# Residue swaps in a minibinder against a cyanovirin-N domain protein

The target is a cyanovirin-N domain-containing protein from Ceratocystis.

Target sequence: MRFNSFAFWFSSSIPPALGVLGRPVIDRGDMAIVASYYPCHHYYLDSDSDGILWSTCPDIDEKEAFSSLDLNRCLINKGGKLEYIDGGGDAMQTCSDCSLAEAEGYYPRIKCQCRTGDDDDTKKTTLDLMEQLYNSNGHLACYWAIGDRQRERR

Starting minibinder: NNMSIEEYINVLIGKIVQRLFMFAMKGQISEEQYEEMKKILKELRKKFEGDQEILVIILEGILELAQEGNVEGLKKLFDFLKEMLSQ

Folding the sequences together gives this model.
């Protein structure tokens, strides 16, 4: 086994040696600590939604804001695989049964059943939302799609 | 649509912080470095609130290095920015 293999880091459990090796230690404390590591937190995806992702995003004054983003504005289904696309690709027209993988509000990974073609064949696909999601002053955003800011969740 | 300079700064900072967070998750920077870099971004925003065009130039340079994955260039740039802010 190679020393410092990144594959070990992707395991379903966080090994005790991560902090010892100088790698970041993910503190799962209160919302203020989460904002320190990832600007938005406590992600929620209603299984009945058309791909509306909700999150709590601190604004420039560090006040928490509720924000929603239509993932159709930044995701596409390419042959059964979820991918990012600037300008959006309406992935939710051909993907269903979507949920947040690992069920943690600090690490947004989406999984869906997506059609592979014109027939009813689907396959399970996952996408790490962390790569393109960011916080624009209390607005959950991707690329140039700036989500809505709301005082209350719907 | 027409994005204000303030909105554009929010986008730039948001994209930068997201990239820095990913570097920290991959162990390319320490947790302490990540927190320090975020602190420097907040100080830059305050220092240049009257000179937002200059702030945009600085933030675009930071984002370019972050998007290239140039972690060592980012560390050097943040060291320079820290020294500049102490003046």
């Amino acid at each position: 086994m190679r020393f410092n293999s990144f594959a070990f880091w992707f395991s379903s459990s966080i090994p005790p040696a991560l902090g010892v090796l100088g790698r970041p230690v993910i503190d799962r404390g209160d919302m203020a600590i989460v904002a320190s590591y990832y600007p938005c937190h406590h992600y929620y995806l209603d299984s009945d939604s058309d791909g509306i992702l909700w999150s709590t995003c601190p604004d420039i004054d560090e006040k928490e804001a509720f924000s929603s983003l239509d993932l159709n504005r930044c995701l596409i289904n390419k042959g059964g695989k979820l991918e990012y696309i600037d300008g959006g690709g309406d992935a939710m027209q051909t993907c269903s049964d979507c949920s947040l993988a690992e069920a943690e509000g600090y690490y947004p990974r989406i999984k869906c059943q997506c059609r592979t073609g014109d027939d009813d064949d689907t396959k399970k696909t996952t996408l790490d939302l962390m790569e393109q999601l960011y916080n624009s002053n209390g607005h959950l955003a991707c690329y140039w799609a700036i989500g809505d800011r709301q005082r209350e969740r719907r | 649509n027409n994005m204000s300079i303030e909105e554009y700064i929010n986008v730039l900072i948001g994209k930068i912080v997201q990239r820095l967070f990913m570097f920290a998750m991959k162990g390319q920077i320490s947790e302490e470095q990540y927190e320090e870099m975020k602190k420097i971004l907040k100080e830059l925003r305050k220092k240049f609130e009257g000179d937002q065009e200059i702030l945009v130039i600085i933030l675009e340079g930071i984002l370019e290095l972050a998007q290239e994955g140039n972690v060592e260039g980012l560390k050097k740039l943040f060291d320079f920015l820290k020294e500049m802010l102490s003046q």

Every structure and every binding effect described here is a computed prediction; nothing was measured.

## 1. G27R

The first swap, G27R, falls in the loop that follows the binder's helix 1. G27 makes no steady contact with the target, so the change puts a long, positively charged side chain where there was none.

In the event of G27R, affinity for the target will probably stay put, and the starting design remains the best design so far. R27 finds no steady target contact either. The pose shifts, and the binder's K38 now packs against the target's Y38, but that brings no predicted gain. A likely reason for the flat result is that position 27 lies outside the working interface.

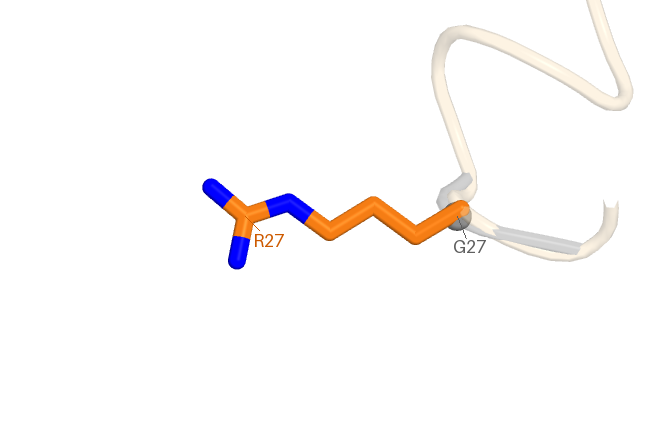
Close-up of G27R, with the old side chain in gray and the new one in orange; no target residue, which would be blue, is close enough to be drawn. Here and below, any dashes link polar atoms that lie close in one sampled model; some don't hold up in repeat predictions, and the text doesn't count them.

## 2. Y8G

Y8 sits on helix 1 of the binder, where its aromatic ring packs against the target's W144. Y8G removes the whole side chain.

The predicted effect of Y8G on binding is negative, so the starting design stays in place. The model does not settle on a dependable pose for G8, which means its new contacts can't be read. The loss itself is easy to understand: glycine has no side chain to offer a large aromatic residue such as W144.

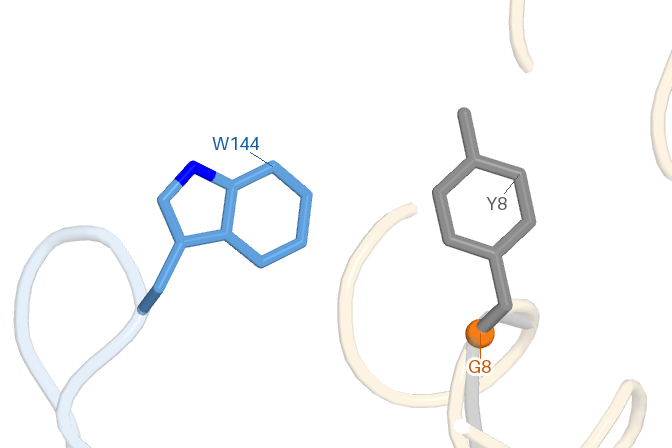
Close-up of Y8G beside the target's W144.

## 3. G14L

G14, also on helix 1, lies close to the target's Y134 and N135 and touches them only lightly. G14L puts a branched, greasy side chain in that spot.

The model says G14L weakens the interface with the target, and by a large margin. The starting design is still the best design so far. No trustworthy placement emerges for L14. Size is the probable problem, since a residue with no side chain can sit in a close spot that leucine would crowd.

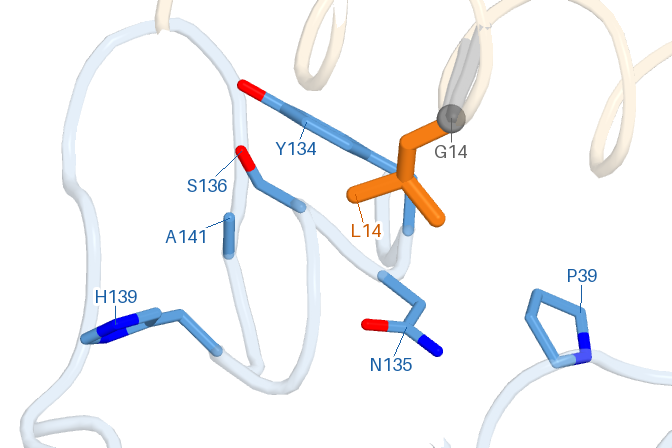
Close-up of G14L near the target's P39, Y134, N135, S136, H139 and A141.

## 4. V17A

V17 is on helix 1 and makes a slight contact with the target's P39. V17A keeps the side chain nonpolar but trims it.

In terms of binding, V17A is predicted to be a step backward from the best design so far, though only probably, and the starting design is kept. A17 packs against the target's Y37. The pose also shifts, and the binder's M3 loses its packing on the target's W144. The smaller side chain offers less nonpolar surface, which may contribute, but the lost M3 contact could matter just as much.

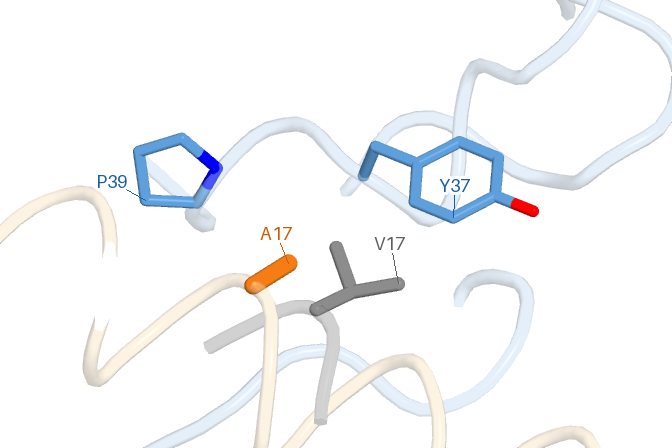
Close-up of V17A with the target's Y37 and P39.

## 5. V11Y

V11 is on helix 1 and packs against two aromatic residues of the target, Y134 and W144. V11Y replaces a compact nonpolar side chain with a large ring carrying a hydroxyl.

The expected result is that V11Y makes the binder hold the target worse, so the starting design carries on. The model gives no reliable position for Y11. Tyrosine often pairs well with aromatic neighbors, so bulk is the more likely trouble: the space that valine fills may not admit a ring.

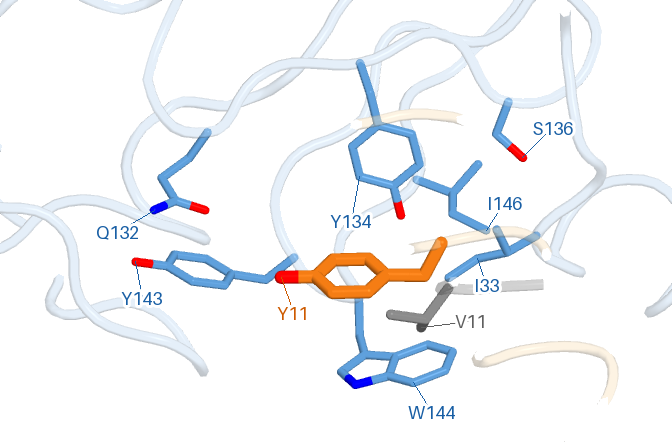
Close-up of V11Y with the target's I33, Q132, Y134, S136, Y143, W144 and I146.

## 6. E6L with M22K

This design makes two swaps on helix 1. E6 has no steady target contact, while M22 packs against the target's M130 and E131. E6L turns an acidic residue greasy, and M22K turns a greasy one basic.

Together, E6L and M22K are predicted to render the binder less sticky toward the target, and the starting design stays the best so far. Neither new residue has a pose worth interpreting. K22 might have paired with the acidic E131, but it gives up a nonpolar side chain beside M130, which may cost more. Because the swaps came together, the loss can't be pinned on either.

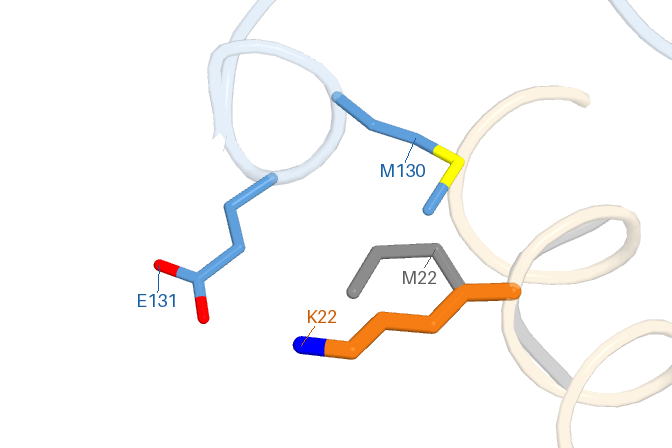
Close-up of M22K with the target's M130 and E131.

## 7. K15W with R19S

Two more helix 1 residues change here. K15 packs against the target's Y134, and R19 lightly touches the target's E131 and Q132. K15W trades a long, charged chain for a bulky aromatic one, and R19S trades a long, charged chain for a short polar one.

In the event of K15W and R19S, predicted affinity for the target will probably decrease, and by a lot. The starting design is retained. The model finds no dependable pose for W15 or S19. Both swaps remove positive charge, and R19 is the one near an acidic residue, but the pair doesn't show which change does the damage.

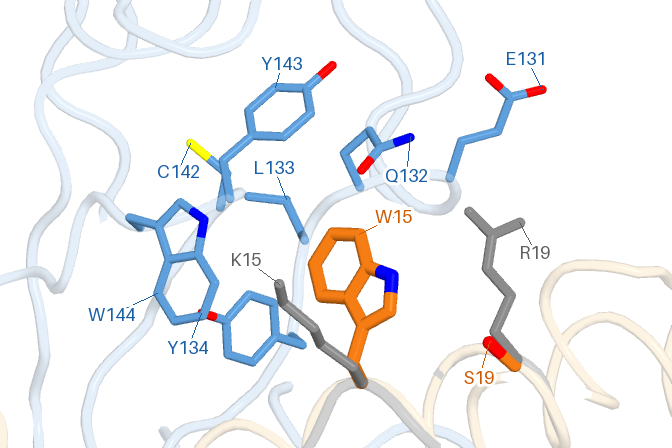
Close-up of K15W and R19S with the target's E131, Q132, L133, Y134, C142, Y143 and W144.

## 8. K15H

K15, which packs on the target's Y134, now changes alone. K15H brings in a shorter, ring-shaped side chain that is mostly uncharged at neutral pH.

The predicted effect of K15H on binding is strongly negative, and the starting design still leads. H15 has no clear placement. With no second swap to share the blame, this result ties a large predicted loss to position 15 itself. Histidine probably lacks the length and flexibility that let lysine lie along a tyrosine.

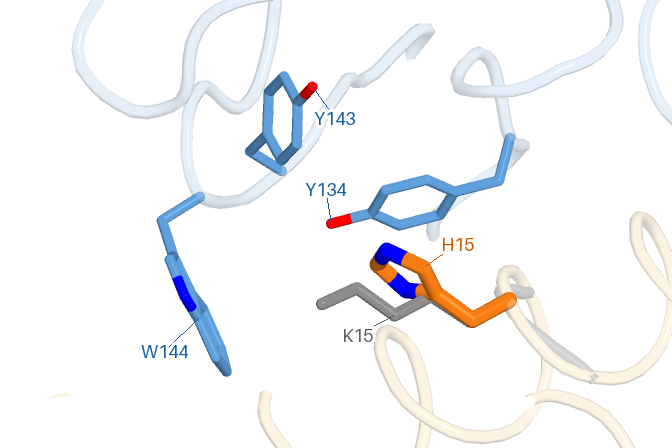
Close-up of K15H with the target's Y134, Y143 and W144.

## 9. M3Q with A24R

M3, in the loop ahead of helix 1, packs against the target's W144. A24, on helix 1, has no steady target contact. M3Q makes the first polar, and A24R gives the second a long basic chain.

The model says M3Q with A24R leaves the strength of the interface with the target about as it was, so the starting design is kept. Neither Q3 nor R24 makes steady contact. The pose shifts: the binder's N10 leaves the target's N137 for I33 and V34, with a hydrogen bond to the backbone of I33. Q18 loses its hydrogen bond to the backbone of M130, and R45 loses its packing on I60. Gains and losses may roughly cancel, but the contacts don't settle it.

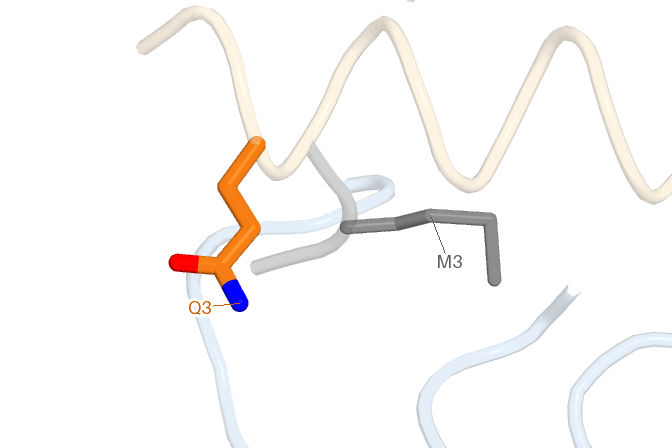
Close-up of M3Q; no target residue is close enough to be drawn.

## 10. M22L with M25R

Both swaps are on helix 1. M22 packs against the target's M130 and E131, and M25 packs against the target's W9. M22L keeps a nonpolar side chain of similar size, while M25R replaces a nonpolar one with a long, positively charged one.

In terms of binding, M22L with M25R is predicted to be an improvement over the best design so far, and it takes that place. L22 keeps a light touch on M130 and E131. R25 lies lightly against the target's L21 and E104 as the pose shifts. A positive charge near acidic E104 is a plausible help, but the contacts are slight and the two swaps aren't separated.

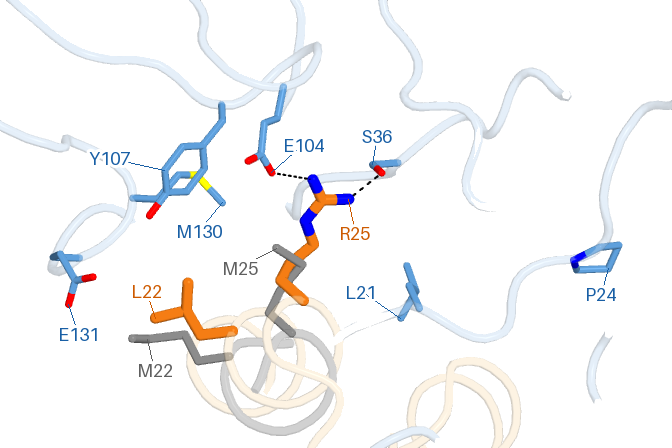
Close-up of M22L and M25R with the target's L21, P24, S36, E104, Y107, M130 and E131.

## 11. K26I

K26 lies near the end of helix 1 and makes no steady contact with the target. K26I exchanges its charge for a branched nonpolar side chain.

The prediction is that K26I makes the binder hold the target worse, so the design with L22 and R25 stays in front. I26 makes no steady contact either, although the pose shifts. The contacts don't explain this loss.

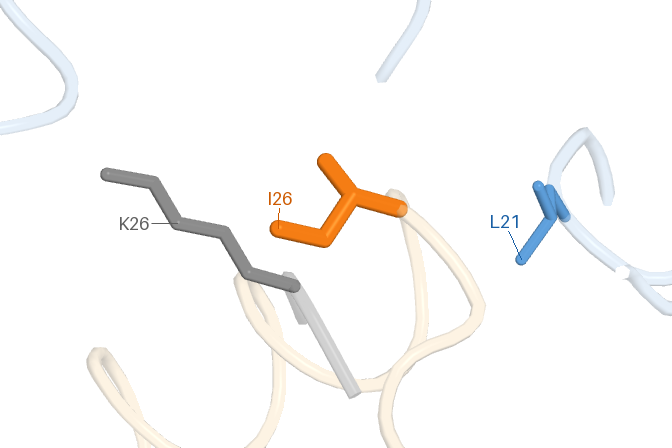
Close-up of K26I with the target's L21.

## 12. L22R with E31A

L22, on helix 1, lightly touches the target's M130 and E131. E31, on helix 2, packs against the target's L21. L22R introduces a long basic side chain, and E31A cuts an acidic one down to a methyl group.

L22R and E31A together are expected to render the binder less sticky toward the target, and the L22 and R25 design is kept. R22 does form a salt bridge with E131. However, A31 loses contact with L21, the pose shifts, and the binder's R19 gives up a hydrogen bond to the backbone of E131. The new salt bridge apparently doesn't repay those losses, though the swaps can't be judged separately.

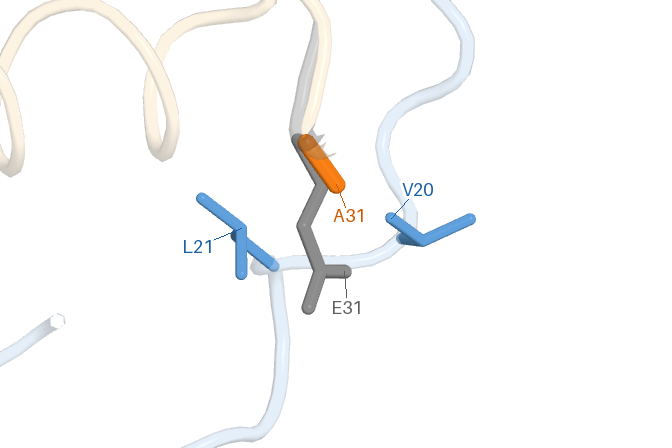
Close-up of E31A with the target's V20 and L21.

## 13. Q18N

Q18, in the middle of helix 1, hydrogen-bonds to the backbone of the target's M130 and packs against Y134. Q18N keeps the same amide group on a side chain one carbon shorter.

In the event of Q18N, predicted affinity for the target will probably increase, and this becomes the best design so far. N18 hydrogen-bonds to the backbone of both M130 and L133 and still packs on Y134. The pose shifts, and the binder's K39 now packs on the target's I33. The extra hydrogen bond is a likely reason for the gain.

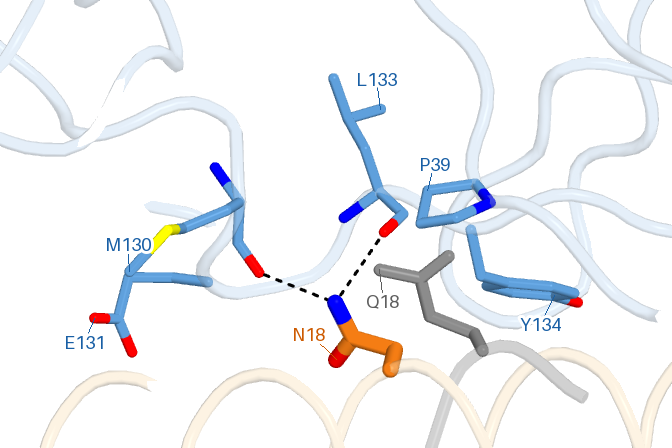
Close-up of Q18N with the target's P39, M130, E131, L133 and Y134.

## 14. N18Y

The same position changes again. N18 now hydrogen-bonds to the backbone of the target's M130 and L133 and packs on Y134. N18Y swaps the small amide for a large aromatic ring.

The predicted effect of N18Y on binding is strongly negative, and the design with N18 holds its place. Y18 has no dependable pose. Tyrosine is much bulkier and lacks the amide group, so it is poorly suited to replace a compact residue that makes two backbone hydrogen bonds.

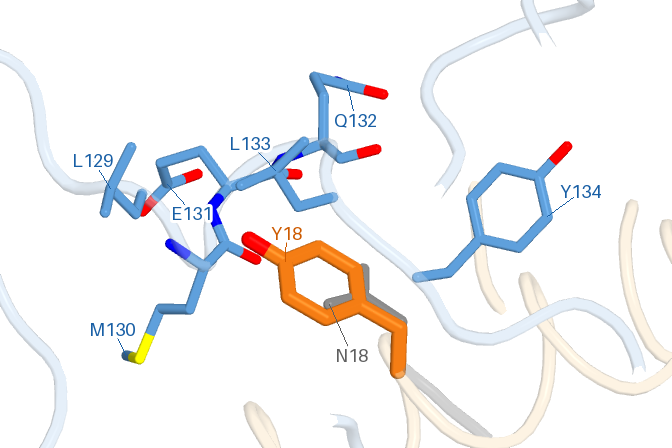
Close-up of N18Y with the target's L129, M130, E131, Q132, L133 and Y134.

## 15. E7D with K15G

Both residues are on helix 1. E7 lightly touches the target's S136. K15 now packs against Y134 and Y143 and hydrogen-bonds to the backbone of Y143. E7D shortens an acidic side chain, and K15G removes a long basic one.

The model says E7D with K15G weakens the interface with the target severely, so the N18 design is kept. Neither D7 nor G15 can be placed with any confidence. Glycine can supply none of lysine's side-chain contacts, which probably matters, although E7D may contribute as well.

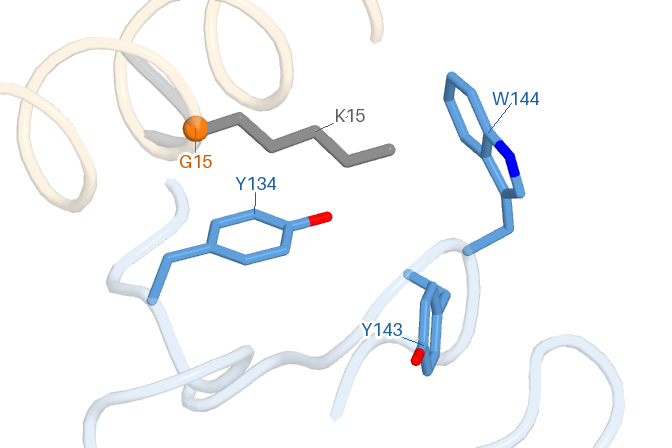
Close-up of K15G with the target's Y134, Y143 and W144.

## 16. K38L

K38, on helix 2, lightly touches the target's V34 and Y37. K38L replaces a charged, flexible side chain with a compact nonpolar one.

In terms of binding, K38L is predicted to be an improvement over the best design so far, and it is carried forward. L38 packs against the target's Y38. The pose shifts, and the binder's K39 loses its packing on I33. A nonpolar side chain probably suits this tyrosine-lined patch better than a charged one.

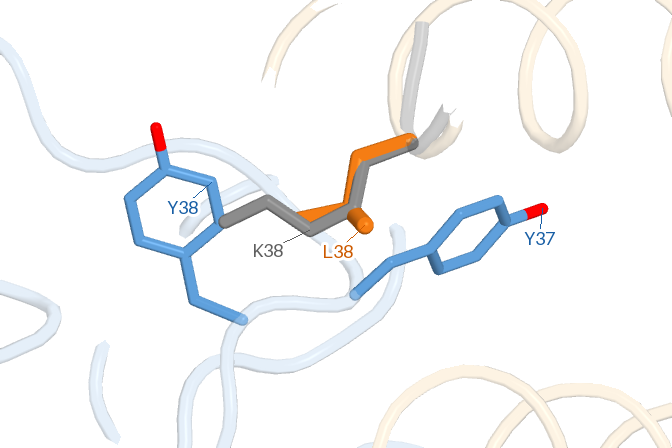
Close-up of K38L with the target's Y37 and Y38.

## The overall best design

The best design overall carries M22L, M25R, Q18N and K38L, and it is predicted to bind far better than the start.

Final minibinder: NNMSIEEYINVLIGKIVNRLFLFARKGQISEEQYEEMLKILKELRKKFEGDQEILVIILEGILELAQEGNVEGLKKLFDFLKEMLSQ

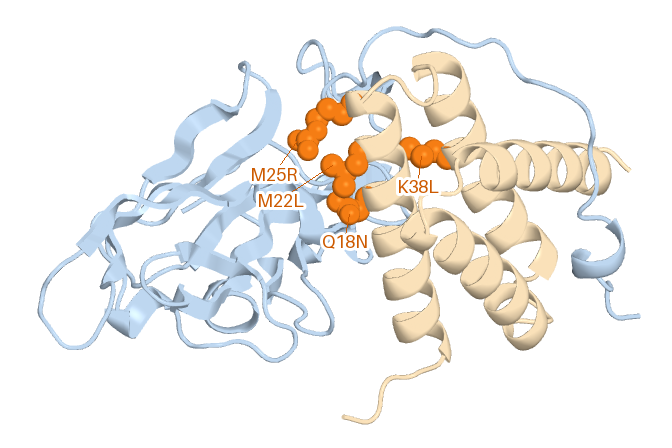
The whole final complex, with the target in pale blue, the binder in pale orange and the side chains that differ from the start as orange spheres.

## What this target wants from a binder

The predictions favor a helix 1 that does most of the work. Against the target's W144 and Y134, they favor an aromatic residue at position 8 and a compact nonpolar one at 11; glycine at 8 and tyrosine at 11 both cost binding. Position 14 seems to need something very small. Position 15 wants lysine, which packs on Y134 and Y143: histidine alone brings a large predicted loss, and tryptophan and glycine fare as badly in paired swaps.

Position 18 favors a short amide that reaches the backbone of M130 and L133. Glutamine serves less well, and tyrosine fails badly. Valine at 17, packing on Y37 and P39, is probably better than alanine.

Position 22 appears to favor a nonpolar side chain beside M130, since both basic replacements accompany losses, though always with a second swap. Arginine at 25 forms salt bridges with D128 and E131 in the final model, but its benefit was never separated from that of L22. On helix 2, leucine at 38 suits Y38, while K42 pairs with E62, a contact no swap tested.

The things to avoid are bulk at 11, 14 and 18, and the loss of lysine at 15. A lack of direct contact doesn't make a position free to change: G27R is neutral, yet K26I is predicted to hurt. A new salt bridge is no guarantee either, as L22R with E31A shows.